The starting design is a nanobody modelled against an adenylate/guanylate cyclase domain-containing protein from Bradyrhizobium.

Target sequence: MTEQRVQRRLAAILAADVVGYSALMQRAEEATYAEFERLKRELIEPSLSRHEGRLIKTTGDGALAEFASPLAAMRCAVEIQDHLAEGSGPFKLRIGLNLGEVIVRVCPERLPWIA

Starting nanobody: QVQLQESGGGLVQAGGSLRLSCAASGGTFDIVRMAWFRQAPGKAREFAAGIYVGSGTTDYEDSVKGRFTISRDNAKNTMYLQMNSLKPEDTAVYYCAARDLNKVGRIRREENYDYWGKGTQVTVSS

Backbone model:
């Protein structure tokens, strides 16, 4: 019988969303959806991985990720924005960084080492 | 304030190798990206290679790709440029540049770099 435990911890939170997503969807819904899915798969998720960020969730027009430090989140955000500035894709992102709480599940048989 | 100091330049024959170093000191905590630019005689200063702090992601100008390797030692706050198979057209003053967290933009444009070294001369003879 398995029991799950829930913890709350502070993390640096990166929130990204598409500027003007509703208007883009009104003009070309299927193409906008497909292009944003490509952006998440090809830019956002790999950038999170390179900076050791953890994707919390995605929404229709955005993504939310956690990082262990504000510096890592800021560096990830800058690298994402740089890539968009180099490209010719249809999207501009608004990226915000905040300190926030996240819910972490801890297995009772294994506890993390904490110094 | 961030200070950058290049070293390792010199005279070398075509086909040879050099390793440039760029030591960063001062308030380096906020550096997000470092790069090498070069300026050949009578030409504008141009991007050669760049590296992101943290991720280690690299970027190279086409004429140096496969011959130059950029790297960084995080513990020493030092960036390196290993230059192999050098050609006379690689002759230039090589500048170390760094960008902090205050800027985003095109990564090969010199106006997007905040801090610059004095440069080191590399001369490749035929």
């Amino acid at each position: 019988m398995t029991e799950q435990r829930v913890q709350r911890r502070l993390a640096a939170i990166l929130a990204a969303d598409v500027v003007g997503y509703s208007a883009l969807m009104q003009r070309a819904e299927e193409a906008t959806y497909a292009e944003f899915e490509r952006l998440k798969r090809e830019l956002i998720e790999p950038s999170l991985s390179r900076h050791e960020g953890r994707l919390i969730k995605t929404t229709g027009d955005g993504a939310l990720a956690e990082f262990a430090s504000p510096l890592a989140a800021m560096r990830c955000a800058v690298e994402i924005q740089d890539h968009l500035a180099e490209g010719s894709g249809p999207f501009k992102l608004r990226i915000g960084l905040n300190l926030g709480e996240v819910i972490v599940r801890v297995c009772p048989e294994r506890l993390p080492w904490i110094a | 304030q961030v200070q950058l100091q290049e070293s390792g330049g010199g005279l070398v024959q075509a086909g040879g190798s050099l390793r440039l170093s760029c030591a960063a000191s001062g308030g380096t905590f906020d550096i997000v990206r470092m790069a090498w630019f070069r300026q050949a005689p009578g030409k504008a200063r141009e991007f050669a290679a760049g590296i992101y702090v943290g991720s280690g992601t690299t970027d190279y100008e086409d004429s140096v790709k496969g011959r130059f390797t950029i790297s960084r030692d995080n513990a020493k706050n030092t960036m390196y440029l290993q230059m192999n198979s050098l050609k006379p057209e690689d002759t230039a003053v090589y500048y170390c540049a760094a960008r902090d967290l205050n800027k985003v933009g095109r990564i090969r444009r010199e106006e997007n770099y905040d801090y610059w070294g004095k440069g080191t001369q590399v001369t490749v003879s035929s």

All structures and binding effects here are predicted by computation, and none is measured in a laboratory. Numbering runs sequentially along each chain, without an antibody numbering scheme.

The nanobody sits on a helical face of the target. CDR1 lies against target Leu71, Arg75 and Val78, while CDR2 reaches Arg50, His51, Arg75, Glu79 and Asp82. CDR3 follows the stretch from target Met74 to Glu86. Every mutation is in the nanobody, and each mutant is built from and compared with the current lead, initially this design.

## Mutant 1

Lysine goes in place of Arg99, which forms a salt bridge with target Asp82, and arginine in place of Gly105, whose backbone hydrogen-bonds to that same aspartate. Is this mutant predicted to be at least as good as the current lead?

No, it falls far short, and the model cannot place it reliably. Lysine keeps the charge but has less reach than arginine, and a long side chain at 105 may crowd the backbone away from Asp82. Either could be responsible.

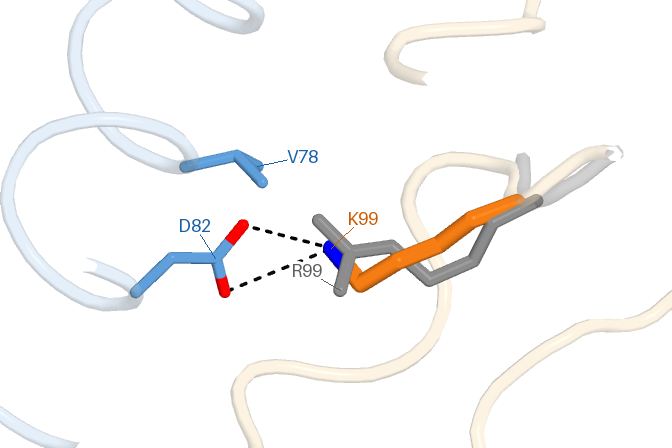
Lysine in place of Arg99 near target Val78 and Asp82, with the old side chain gray, the new one orange and target residues blue. Each close-up shows one of several predicted models, with close polar atoms joined by dashes; the discussion ignores those that don't recur across predictions.

## Mutant 2

Phenylalanine goes in place of Gly54, which has no steady target contact, and isoleucine in place of Val104, which rests against target Val78 and Gln81. Is the pair predicted to be deleterious to binding?

Yes, strongly, and no dependable pose emerges. Both mutations add bulk, which may be hard to accommodate, and losing glycine could also restrict the CDR2 turn.

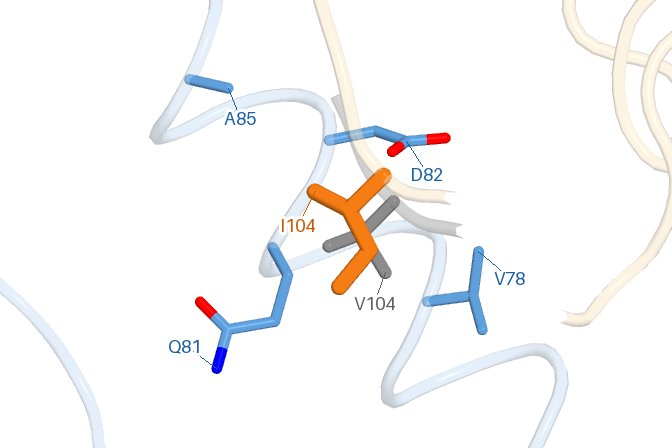
Isoleucine in place of Val104, with target Val78, Gln81, Asp82 and Ala85.

## Mutant 3

Serine goes in place of Thr57, which hydrogen-bonds to target Arg50 and Glu79. Isoleucine again goes in place of Val104, beside target Val78 and Gln81. What is the predicted effect on binding?

Negative. The pose is uncertain too. Serine keeps the hydroxyl but offers less nonpolar surface, which might matter, although Ile104 could equally explain the loss.

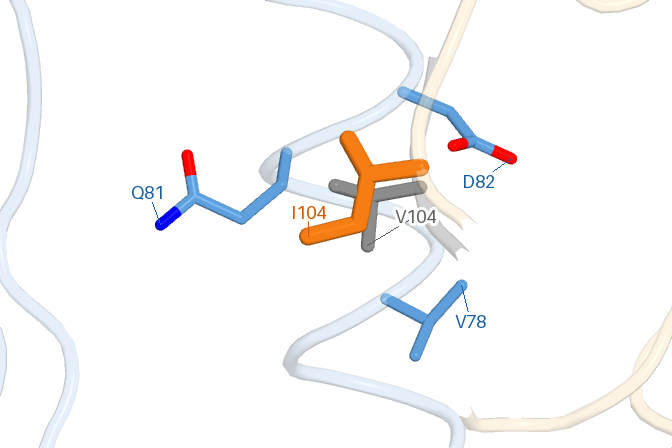
Isoleucine in place of Val104, with target Val78, Gln81 and Asp82.

## Mutant 4

This mutant has leucine in place of Val32, which touches target Arg75 and Val78, and phenylalanine in place of Leu101, which touches target Met74 and Arg75. Is it expected to match or beat the current lead?

No, it falls well below, with no trustworthy placement. Both side chains stay hydrophobic but grow, so they may crowd each other around target Arg75.

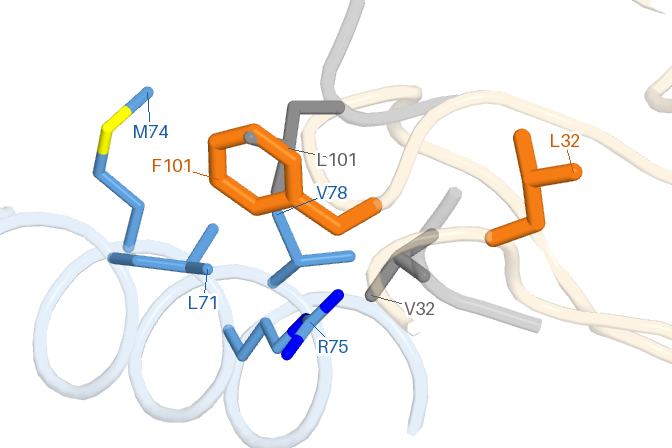
Phenylalanine in place of Leu101 and leucine in place of Val32, laid onto the earlier pose, with target Leu71, Met74, Arg75 and Val78.

## Mutant 5

Serine goes in place of Phe29, whose ring lies on target Leu71 and whose backbone hydrogen-bonds to target Arg75. Lysine goes in place of Arg106, which leans on target Glu86. Does the model find this deleterious?

No, it is predicted to be advantageous, and this mutant becomes the current lead. Ser29 gives up the Leu71 contact but keeps the backbone bond, which needs no particular side chain. Lys106 touches target Ala85 as well as Glu86, keeping a positive charge near the acid. The ring at 29 seems dispensable, but neither mutation can be credited alone.

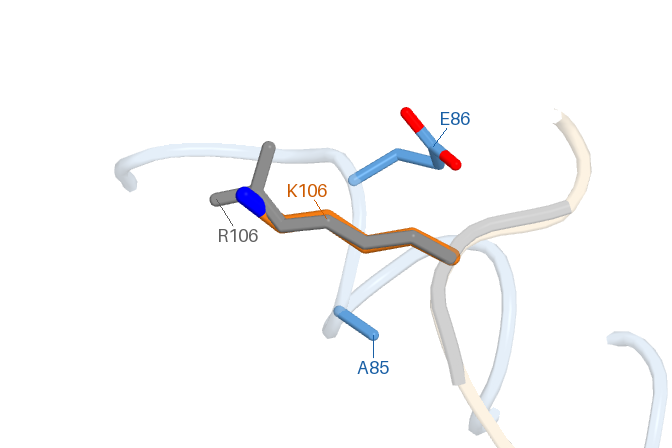
Lysine in place of Arg106, with the old binder laid onto the new pose, beside target Ala85 and Glu86.

## Mutant 6

Threonine goes in place of Ser55, which touches target Arg50 and His51 and hydrogen-bonds to Glu79. Glutamate goes in place of Leu101, which now rests on target Met74. Which way is binding predicted to move?

Sharply downward, and the mutant finds no convincing pose. Glutamate puts a charge against a nonpolar methionine, a likely penalty, while threonine's extra methyl could disturb the bond to Glu79.

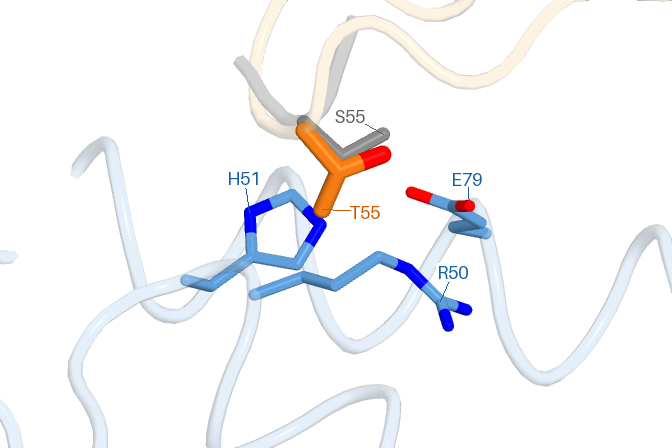
Threonine in place of Ser55, laid onto the earlier pose, with target Arg50, His51 and Glu79.

## Mutant 7

Leucine goes in place of Val104, which contacts target Val78, Gln81 and Pro108 in the current lead. Glutamate goes in place of Gly105, whose backbone bonds to target Asp82. Does this mutant clear the bar set by the lead?

No, it is predicted to miss by a wide margin, and its position is unresolved. Glutamate may be repelled by Asp82, but the earlier arginine mutant also lost, so lack of room at 105 would fit both results. The longer leucine may contribute.

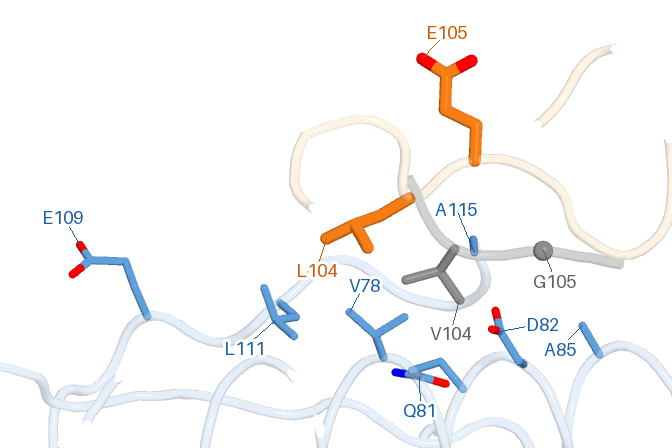
Leucine in place of Val104 and glutamate in place of Gly105, with target Val78, Gln81, Asp82, Ala85, Glu109, Leu111 and Ala115.

## Mutant 8

Here threonine goes in place of Val32, which touches target Arg75, and isoleucine in place of Val104, which touches target Val78, Gln81 and Pro108. Is the combination expected to harm binding?

Yes, severely, and the model settles on no reliable arrangement. Threonine is close to valine in shape but more polar. With Ile104 also present, this says little about polarity at 32.

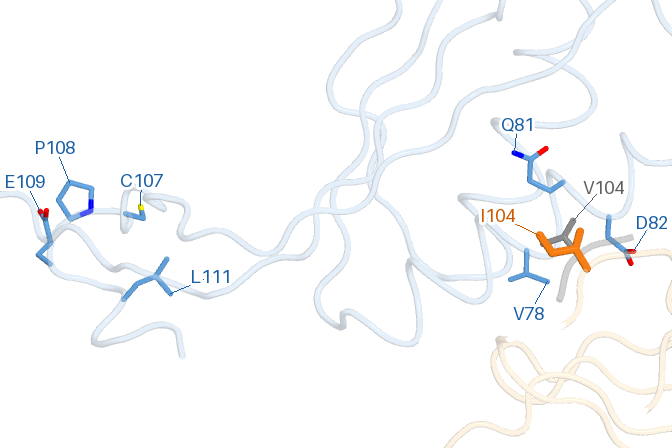
Isoleucine in place of Val104, with target Val78, Gln81, Asp82, Cys107, Pro108, Glu109 and Leu111.

## Mutant 9

Asparagine goes in place of Val32, next to target Arg75, and phenylalanine in place of Thr57, which hydrogen-bonds to target Arg50 and Glu79. What is the computed effect on binding?

Positive. This mutant becomes the current lead. Asn32 touches target Val78, and Phe57 lies against target Arg50 and His83. Elsewhere, nanobody Leu101 reaches target Leu71, while Ser29 loses its backbone bond to target Arg75. Packing against the arginine's long side chain may more than repay threonine's lost hydrogen bonds, though Asn32 could share the credit.

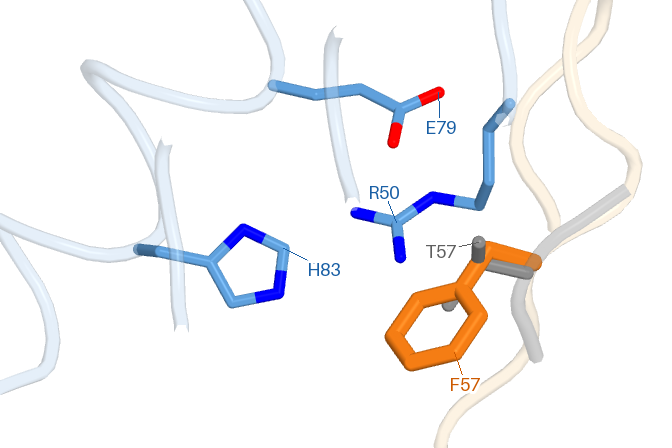
Phenylalanine in place of Thr57, with target Arg50, Glu79 and His83.

## Mutant 10

Tyrosine goes in place of Gly54, which only grazes target Arg75, and isoleucine in place of Val104, against target Val78 and Gln81. Is the mutant predicted to hold its own against the current lead?

No, it falls far behind and lacks a credible pose. Like the second mutant, it combines a ring at 54 with a larger residue at 104, so their costs cannot be separated.

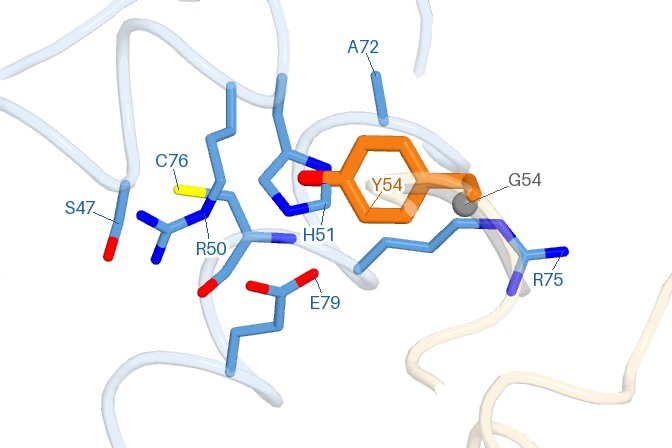
Tyrosine in place of Gly54, laid onto the earlier pose, with target Ser47, Arg50, His51, Ala72, Arg75, Cys76 and Glu79.

## Mutant 11

Arginine goes in place of Tyr52, which lies against target Glu79 and Asp82 and hydrogen-bonds to the latter. Tryptophan goes in place of Ser55, which touches target Arg50 and hydrogen-bonds to Glu79. Are these mutations predicted to be deleterious?

Yes, heavily, and the binding mode is left uncertain. Arginine might seem suited to two acids, but it may not reproduce the fit of tyrosine's ring and hydroxyl. Tryptophan removes the serine hydroxyl and probably overfills its space.

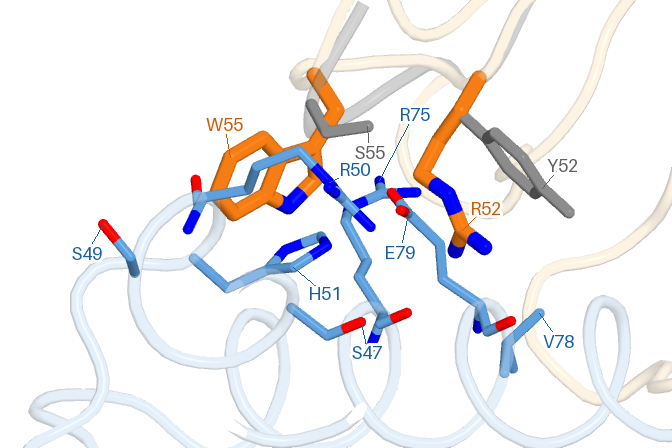
Tryptophan in place of Ser55 and arginine in place of Tyr52, laid onto the earlier pose, with target Ser47, Ser49, Arg50, His51, Arg75, Val78 and Glu79.

## Mutant 12

Leucine goes in place of Phe57, which contacts target Arg50 and His83, and arginine in place of Lys106, which contacts target Ala85 and Glu86. What is the predicted effect on binding?

Positive, making this the current lead. Leu57 keeps only the Arg50 contact, and Arg106 just brushes Ala85 and Glu86, so the contacts do not explain the gain. They do suggest that 57 needs no aromatic ring. Exchanges at 106 have now accompanied gains in both directions, leaving no clear preference there.

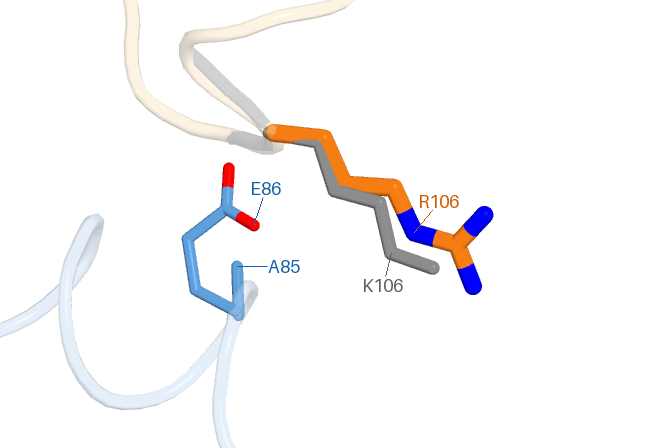
Arginine in place of Lys106, with target Ala85 and Glu86.

## Mutant 13

Tyrosine goes in place of Leu57, which rests on target Arg50, and isoleucine in place of Val104, on target Val78 and Gln81. Is this mutant expected to equal or surpass the current lead?

No, it falls short, although both new residues keep those contacts. Nanobody Ser55 gains contact with target His51 and the Arg106 backbone bonds to target Glu86, but Leu101 loses target Leu71. The larger side chains may shift the nanobody away from that nonpolar spot.

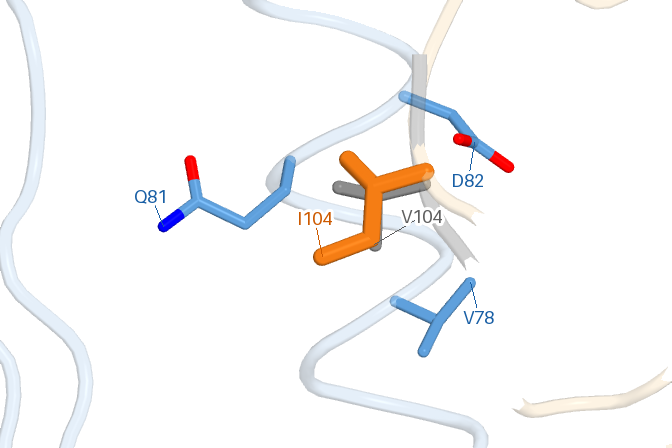
Isoleucine in place of Val104, with target Val78, Gln81 and Asp82.

## Mutant 14

Tyrosine goes in place of Arg33, which makes no lasting target contact, and also in place of Leu57, beside target Arg50. Is this deleterious in the model?

Yes, predicted binding declines. Tyr33 likewise has no steady contact, while Tyr57 touches target Arg50 and His83. Nanobody Arg106 now leans on target Glu86 and the backbone of nanobody Arg108 bonds to it, yet Leu101 again loses target Leu71. Tyr57 is a common suspect, though an indirect effect from 33 is possible.

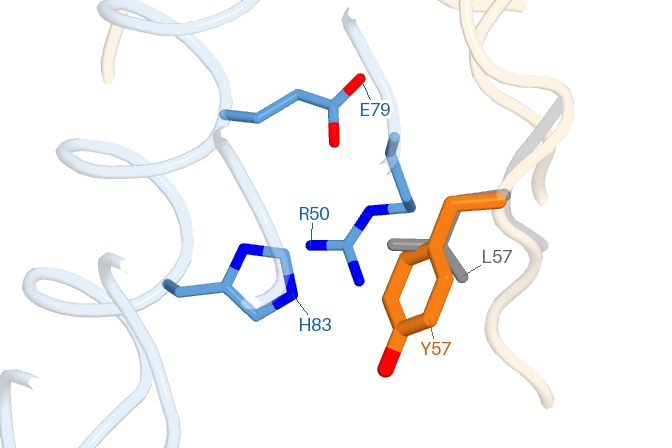
Tyrosine in place of Leu57, with target Arg50, Glu79 and His83.

## Mutant 15

Tyrosine goes in place of both Gly54, at the fringe of target Arg75, and Leu57, against target Arg50. How is binding predicted to respond?

Negatively. Tyr54 lies against and hydrogen-bonds to target Arg75, so a ring can fit there, and Tyr57 touches target Arg50 and His83. Nanobody Ser55 gains target His51, and nanobody Arg108 gains contact and a backbone bond with target Glu86. However, Ile31 loses its backbone bond to target Arg75, and Leu101 loses target Leu71. Since Phe57 coexisted with that Leu71 contact, tyrosine's hydroxyl may be what shifts the fit, although Tyr57 is never tested alone.

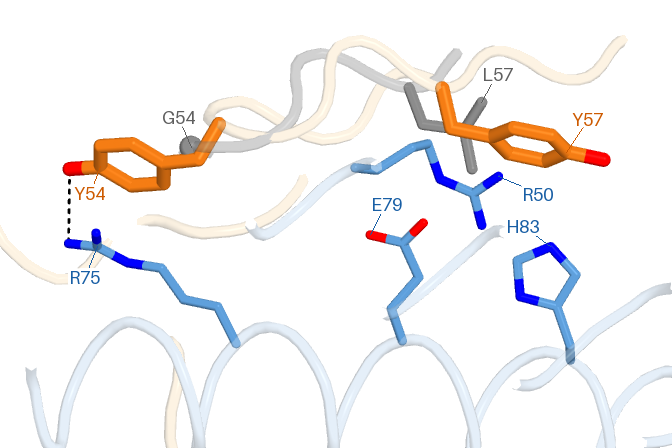
Tyrosine in place of both Leu57 and Gly54, with target Arg50, Arg75, Glu79 and His83.

## What the predictions favor

The best design overall is mutant 12, with serine in place of Phe29, asparagine in place of Val32 and leucine in place of Thr57. Position 106 is back to arginine. It is predicted to bind far better than the starting design, with moderate confidence in the modelled interface.

Final nanobody: QVQLQESGGGLVQAGGSLRLSCAASGGTSDINRMAWFRQAPGKAREFAAGIYVGSGLTDYEDSVKGRFTISRDNAKNTMYLQMNSLKPEDTAVYYCAARDLNKVGRIRREENYDYWGKGTQVTVSS

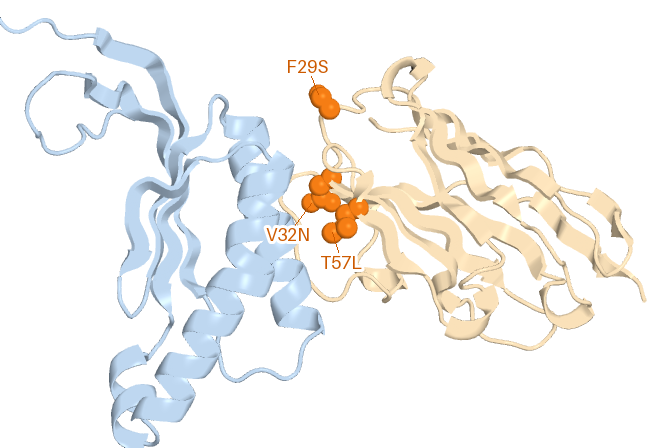
The final complex, with the target pale blue, the nanobody pale orange and the side chains that differ from the start as orange spheres.

The predictions favor a polar core around target Asp82, which takes a salt bridge from nanobody Arg99 and hydrogen bonds from Tyr52 and the Gly105 backbone. Nearby, the small hydroxyl side chain of Ser55 bonds to target Glu79. Backbone bonds from nanobody Ile31 to target Arg75 and from Ile107 to target Glu86 support the flanks.

Around this core, they favor moderately sized nonpolar side chains: nanobody Leu101 against target Leu71, Met74 and Arg75, Val53 against Arg75, and Val104 against Val78 and Gln81. Nanobody Asn102 also touches target Met74. At 57, leucine or phenylalanine against target Arg50 appears in improved designs. Serine at 29, asparagine at 32 and either arginine or lysine at 106 are compatible with gains.

Because every mutant carries paired mutations, the warnings are inferences. The predictions discourage enlarging Val104, replacing Gly105, altering Tyr52, Ser55 or Arg99, and putting a ring at 54, tyrosine at 57, or an acid or ring at 101. They also caution against trading the Leu101 contact with target Leu71 for new contacts elsewhere.